The surface this binder covers is a patch of strands and loops, edged by helix, on a bacterial DUF1801 domain-containing protein. It mixes aromatic side chains with basic ones. The binder is an antibody Fv, with its heavy and light chains each numbered sequentially.

Target: MELTEYLANIPKSRKSRFESIRKRIKILYLKAKESMRYKMPTYEFAEGWVALANQKSYISLYTCSFAHIAEFKDKHGTIKTGRGCINFRDRDEIPLTDLDSVIQSAMEFRH

Starting design: VH: EVQLQQSGTVLARPGASVKMSCEASGYGDEVYWVHWVKQRPGQGLEWIGAIDPEQGYASYIQKFKGKAKLTAVTSTTSVYMELSSLTNEDSAVYYCTLKPLPDALGYWGQGTLVTVSA VL: EIVLTQSPVTLSVTPGDSVSLSCRASRDVSNYLHWFQQTSHESPRLLIKYASTLESGIPSRFSGSGSGTDFTLSINSVETEDFGMYFCQQNGGDTDTFGGGTKLEIK

Co-folded model of the target and the binder:
């Protein structure tokens, strides 16, 4: 599924929420390479990356490890997280400005 | 050290379904995806698809949509592939392989042989 | 889907020869092109990642070059353990794909 098709297939009820996060990534990292290489919209800046997925039950912001999202989880304990991702349920209010530090931590990380 | 252990050889009849497993061990807390690759005897490698075992998010190449189904159990490091409506063309070795993002496919299972015969 | 075309299909050489294997992508894959070796009845082994980066533990006689659509795997002074199949693989898009393979065989 190409990037354009992926974005077009996002449910109408989620498009605004999805695009608001995508916009934060692109504002912070205008020159990041945008692709589908992690099978979802993927944003790479040198060795650092984030990815943004429309999942069955939520929107996921992926990073490579929990270290990038730990502070966010401490502040927003009711928002679900995984090993390296933040999972925004449809009812969750997305704290967009607090995502900036998550995005910066992941995109500046060097493997 | 990372190890991928796959389930054993399967003998099946045409039209049946089979489910095989891949269990990862020795991998740390970083995000990884499990990929599946088919190889018929004397033939090349075919990518089937990949799954994030934690989130259950799966992606497939078009040829295998409807043929293969990838699943994961959220409480384990095991992923599964189910092949449906088996034909002789499905007789192959199936590998699971692990990709830490953003790295390359450096860890491979030993393969599961599937033989479909009447 | 991105098609990878490998050539030649078969390459017959004597140990000590130097060889080059070609992989062409149907679309630009940047440097997201990787090379694998598969010897008889074993799992594939990663040789080169990101077109030119040698995987840890792989002998320095292996090297890779190229970007975009044209890629080359080179083996300087082929050794007897090098005979087998070589596959390229790309992960630059929404699906991964492998090339059809090149068989490196003893002359």
């Amino acid at each position: 599924m190409e990037l354009t098709e992926y974005l077009a297939n996002i449910p109408k009820s989620r498009k605004s929420r999805f695009e608001s996060i995508r916009k934060r990534i692109k504002i912070l990292y205008l020159k990041a390479k945008e692709s589908m290489r992690y099978k979802m919209p993927t944003y790479e800046f040198a060795e650092g990356w984030v990815a943004l997925a429309n999942q069955k039950s939520y929107i996921s912001l992926y990073t490579c490890s929990f270290a990038h999202i730990a502070e966010f989880k401490d502040k927003h304990g009711t928002i679900k997280t995984g090993r390296g991702c933040i999972n925004f349920r449809d009812r969750d209010e997305i704290p967009l400005t607090d995502l900036d530090s998550v995005i910066q931590s992941a995109m500046e990380f060097r493997h | 050290e990372v190890q991928l252990q796959q389930s054993g050889t399967v003998l099946a009849r045409p039209g049946a379904s089979v489910k095989m497993s891949c269990e990862a061990s020795g991998y740390g807390d970083e995000v990884y995806w499990v990929h599946w690759v088919k190889q018929r005897p004397g033939q090349g490698l075919e990518w089937i698809g990949a799954i994030d075992p934690e989130q259950g998010y799966a992606s497939y190449i078009q040829k295998f949509k409807g043929k293969a189904k990838l699943t994961a159990v959220t409480s384990t490091t095991s992923v599964y592939m189910e092949l449906s409506s088996l034909t002789n063309e499905d007789s192959a070795v199936y590998y699971c392989t692990l990709k830490p993002l953003p790295d390359a496919l450096g860890y491979w299972g030993q393969g599961t042989l599937v033989t479909v015969s009447a | 889907e991105i098609v990878l075309t490998q050539s030649p299909v078969t390459l017959s050489v004597t140990p000590g020869d130097s060889v080059s294997l070609s992989c062409r992508a149907s679309r630009d894959v940047s440097n997201y092109l990787h090379w694998f070796q598969q010897t008889s009845h074993e799992s594939p082994r990663l040789l080169i990642k990101y077109a030119s980066t040698l995987e840890s533990g792989i002998p320095s006689r292996f090297s890779g070059s190229g970007s975009g659509t044209d890629f080359t795997l080179s083996i300087n002074s082929v050794e007897t353990e090098d005979f087998g199949m070589y596959f390229c693989q790309q992960n630059g898009g929404d699906t991964d794909t492998f090339g059809g393979g090149t068989k490196l065989e003893i002359k």

Nothing here is measured in a laboratory: every structure and outcome is computed. Each trial edits the baseline, the best design so far, and is compared with it.

## Trial 1: heavy V31L

Heavy Val31 rests against the target's Tyr62, Cys64 and Gly84, with a backbone-to-backbone hydrogen bond to Cys64. The predicted outcome of V31L is a large loss, and no reliable pose emerges. Leucine's extra length probably crowds a site where the backbones must approach closely.

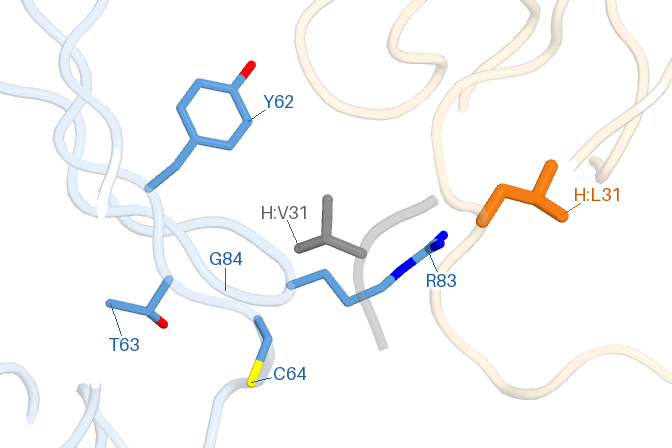
Heavy V31L laid onto the baseline pose near target Tyr62, Cys64 and Gly84, with the old side chain gray, the new one orange and target residues blue. Dashes in these pictures mark polar contacts in a single prediction; the text goes by what most predictions agree on, which may be fewer bonds.

## Trial 2: heavy Y32E + light G92N

Heavy Tyr32 lies against the target's Arg83, while light Gly92 grazes Ser35 and Arg37. Modeling suggests that the binder loses much of its affinity, leaving its placement uncertain. Either the missing ring or the added bulk at light 92 could be responsible.

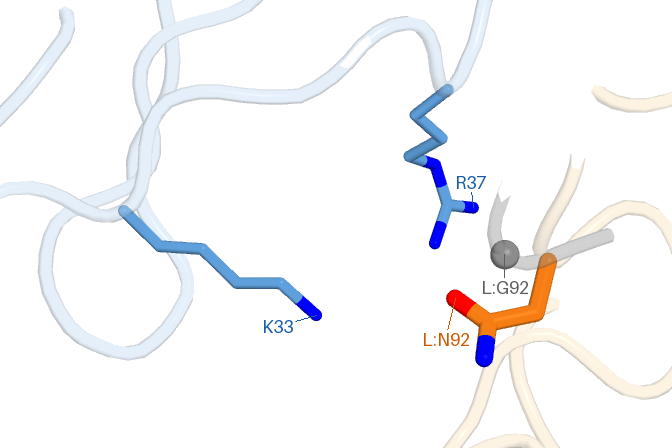
Light G92N near target Lys33 and Arg37.

## Trial 3: heavy S59G + heavy L101M

Heavy Ser59 meets the target's Lys39, and heavy Leu101 nestles against Tyr38 and Trp49. The computed result is severely impaired binding, without a dependable pose. Both replacements add flexibility, which may loosen the fit, but their effects cannot be separated.

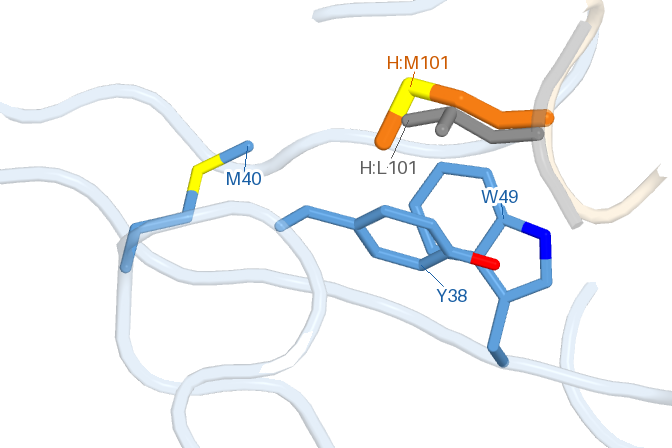
Heavy L101M near target Tyr38, Met40 and Trp49.

## Trial 4: heavy D29Y

Heavy Asp29 only brushes the target's Arg83. With D29Y, predicted binding appears greatly diminished, and the complex is poorly defined. So faint a contact hardly explains this, though losing a negative charge near arginine or disturbing the loop might.

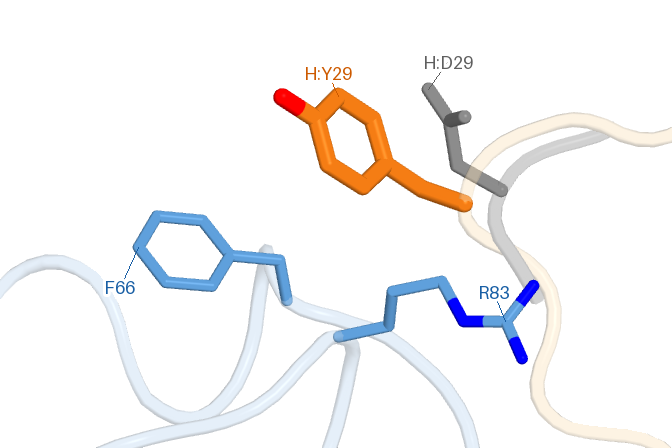
Heavy D29Y near target Phe66 and Arg83.

## Trial 5: heavy Y32S + heavy L101M

Heavy Tyr32 covers the target's Arg83, and heavy Leu101 touches Tyr38 and Trp49. Against the baseline, the predicted outcome is a large loss, with no trustworthy arrangement. Methionine may fit the aromatics less well than branched leucine, but it never appears alone, and removing the tyrosine could also matter.

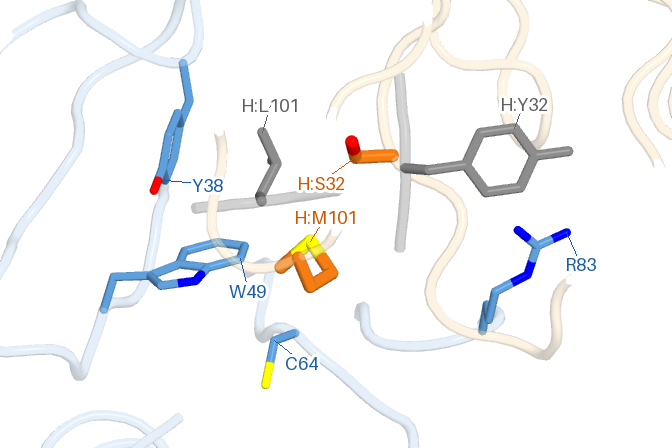
Heavy Y32S + L101M laid onto the baseline pose near target Tyr38, Trp49 and Arg83.

## Trial 6: heavy Q55N

Heavy Gln55 hydrogen-bonds to the target's Tyr58 and Asn87 and leans on Tyr62 and Cys85. Modeling suggests that affinity falls steeply, and the binder finds no settled position. Asparagine keeps the amide but is one carbon shorter, so it probably cannot reach the same partners.

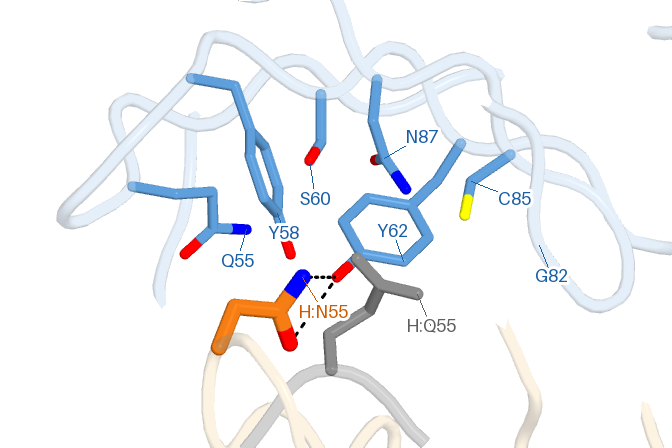
Heavy Q55N near target Tyr58, Tyr62, Cys85 and Asn87.

## Trial 7: heavy E54R

Heavy Glu54 sits against the target's Gly82 and Arg83, hydrogen-bonding to the latter's backbone. The computed result is badly impaired binding and an unreliable pose. Reversing the charge likely forfeits that bond and sets one arginine against another.

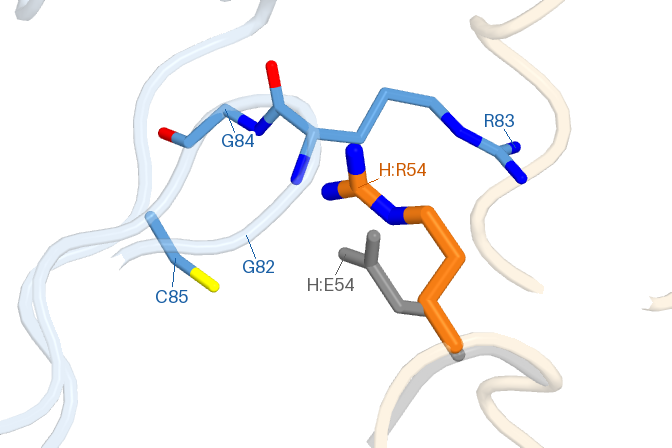
Heavy E54R laid onto the baseline pose near target Gly82, Arg83 and Gly84.

## Trial 8: light G92A

Light Gly92 makes only glancing contact with the target's Ser35 and Arg37. With G92A, predicted binding appears enhanced, and this design becomes the baseline. Alanine touches the same residues just as lightly, while heavy Tyr32 loses its packing against Arg83. The contacts do not explain the gain; a small methyl group may steady the loop without crowding it.

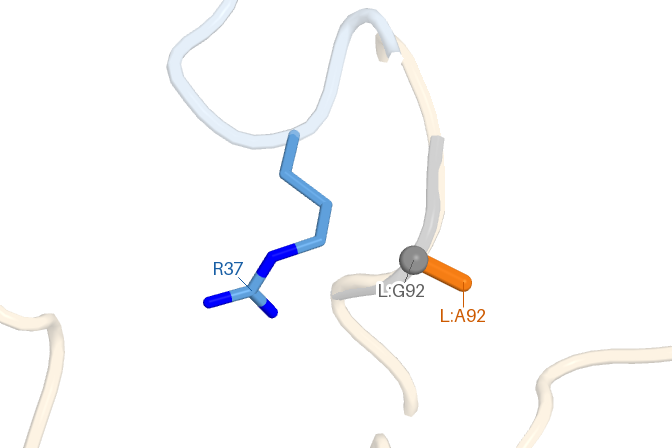
Light G92A near target Arg37.

## Trial 9: heavy A58T + light T95S

Heavy Ala58 has no lasting target contact, and light Thr95 skims the target's Lys39. The predicted outcome is a gain, and both edits are carried forward. Neither position gains a contact, but heavy Tyr57 picks up a hydrogen bond to the target's Tyr6 and packing against Met40 and Ala53. Better seating of this tyrosine is a plausible cause, though neither edit can be credited alone.

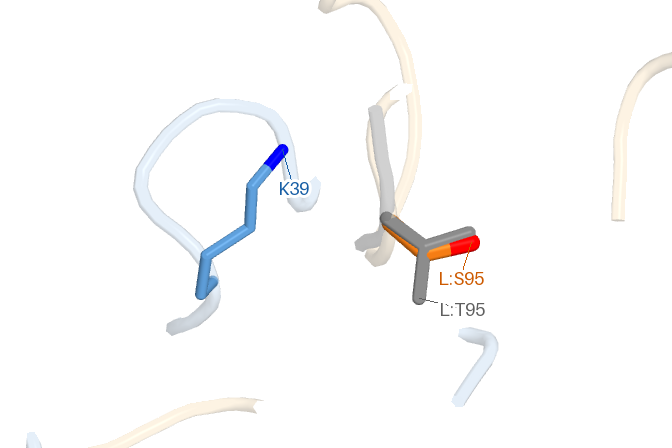
Light T95S near target Lys39.

## Trial 10: heavy G106P

Heavy Gly106, in the third heavy loop, makes no persistent contact with the target. Modeling suggests that the binder gains affinity, so G106P joins the baseline. Proline also stays clear of the target, and heavy Pro102 loses contact with the target's Trp49. The benefit is presumably indirect, perhaps from stiffening the loop.

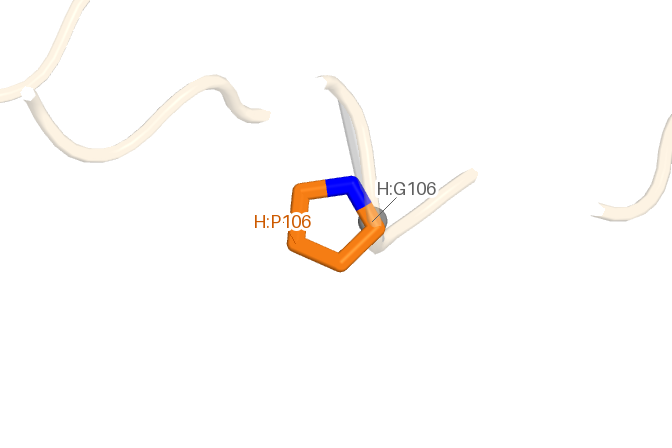
Heavy G106P, with no target residue close enough to be drawn.

## Trial 11: heavy L101F + light S95L

Heavy Leu101 fits against the target's Tyr38 and Trp49, while light Ser95 lies at the fringe of Lys39. The computed result is strongly impaired binding, with no credible pose. Both replacements are larger, and either could crowd its site.

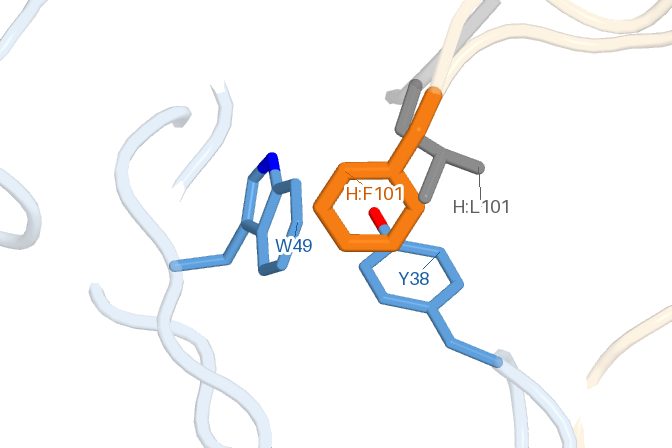
Heavy L101F laid onto the baseline pose near target Tyr38 and Trp49.

## Trial 12: heavy S59H + light Y50R

Heavy Ser59 touches the target's Lys39, and light Tyr50 grazes Arg37. With this pair, predicted binding appears diminished. Histidine still meets Lys39, but the new arginine holds no steady contact. Repulsion from Arg37 is one possible cause, and histidine's bulk is another.

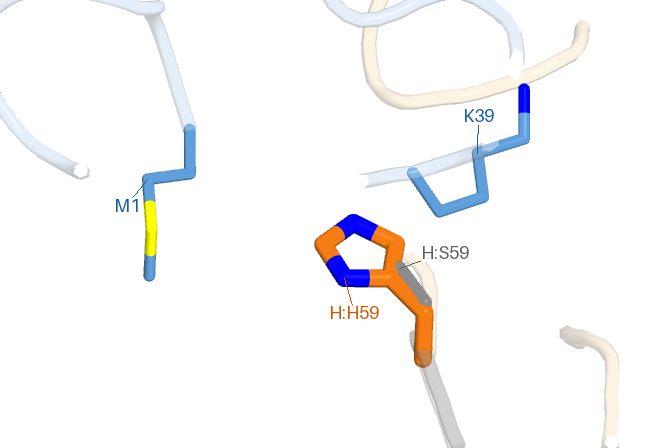
Heavy S59H near target Met1 and Lys39.

## Trial 13: heavy Q55A + light Y32N

Heavy Gln55 bonds to the target's Tyr58 and Asn87, while light Tyr32 lies along Arg37 and hydrogen-bonds to Glu44. The predicted outcome is a large loss, and the pose is unresolved. Alanine cannot make glutamine's side-chain bonds, which agrees with Q55N, although the lost tyrosine may contribute too.

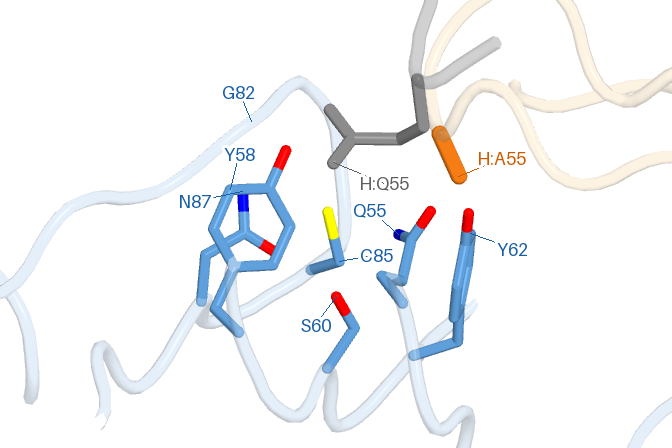
Heavy Q55A near target Tyr58, Tyr62, Cys85 and Asn87.

## Trial 14: light D94L

Light Asp94 hydrogen-bonds to the backbone of the target's Met1 and Glu2 and touches Met1 and Met36. Modeling suggests that affinity drops sharply, with no convincing complex. Despite the neighboring methionines, this site seems to need a polar group: leucine's side chain cannot bond to the target's exposed amino-terminal backbone.

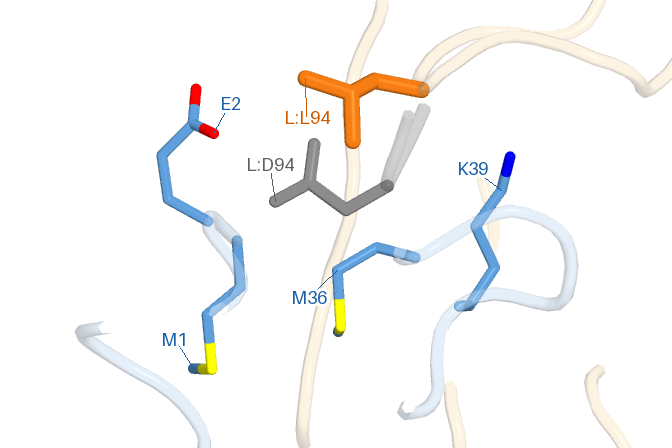
Light D94L near target Met1, Glu2 and Met36.

## Trial 15: heavy W33F

Heavy Trp33 presses against the target's Met40. The computed result is improved binding, and W33F is kept. Phenylalanine only brushes Tyr38 and Met40. Light Asp94 trades its bond to the target's Met1 for packing and a bond from its own backbone to Glu2. Heavy Glu30 loses a backbone bond to Arg83, and heavy Gln55 its packing against Tyr62. The smaller ring may let the interface resettle, but these mixed changes give no clear explanation.

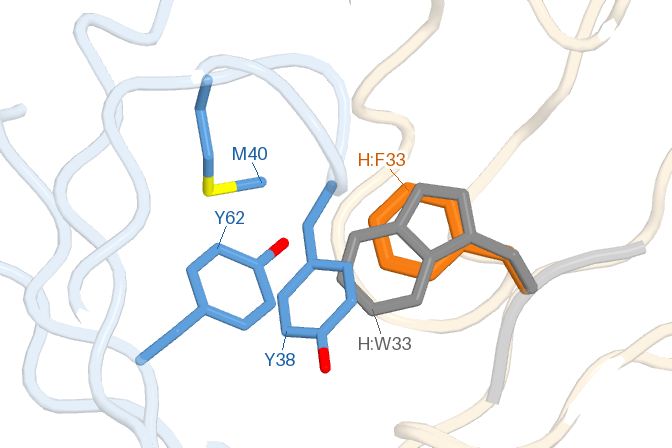
Heavy W33F near target Tyr38, Met40 and Tyr62.

## What the target asks of a binder

The best design carries heavy W33F + A58T + G106P and light G92A + T95S. It is predicted to bind far better than the start, with a confidently modeled interface.

Final design: VH: EVQLQQSGTVLARPGASVKMSCEASGYGDEVYFVHWVKQRPGQGLEWIGAIDPEQGYTSYIQKFKGKAKLTAVTSTTSVYMELSSLTNEDSAVYYCTLKPLPDALPYWGQGTLVTVSA VL: EIVLTQSPVTLSVTPGDSVSLSCRASRDVSNYLHWFQQTSHESPRLLIKYASTLESGIPSRFSGSGSGTDFTLSINSVETEDFGMYFCQQNAGDSDTFGGGTKLEIK

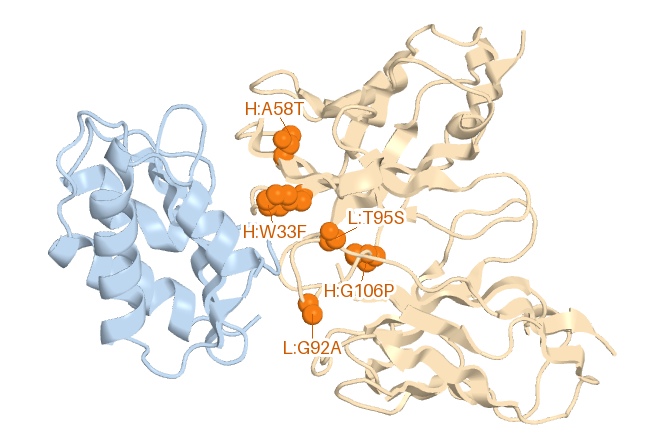
The final complex, with the target pale blue, the binder pale orange and the side chains that differ from the start as orange spheres.

On the heavy chain, the predictions favor compact Val31 against the target's Cys64, acidic Glu54 in a salt bridge with Arg83, and the long amide of Gln55 reaching Tyr58 and Asn87. Heavy Asp52 bonds to Tyr62, Tyr57 spans Tyr6, Lys39 and Met40, and Leu101 offers a hydrophobic face to Tyr38 and Trp49.

On the light chain, they favor polar Asp94 at the target's amino terminus. Light Tyr32 and Asn91 hold Arg37, while Asp96 and Arg27 pair with the opposite charges of Lys39 and Glu2. None of these four, nor heavy Asp52, Tyr57 or Leu101, is edited alone, so their roles rest mainly on modeled contacts.

The predictions argue against lengthening heavy 31, shortening heavy 55, or giving up the acids at heavy 29, heavy 54 and light 94 for bulkier residues. They favor leaving the central contacts intact and adjusting their surroundings, with a smaller aromatic at heavy 33 and less flexible residues in place of the glycines at light 92 and heavy 106.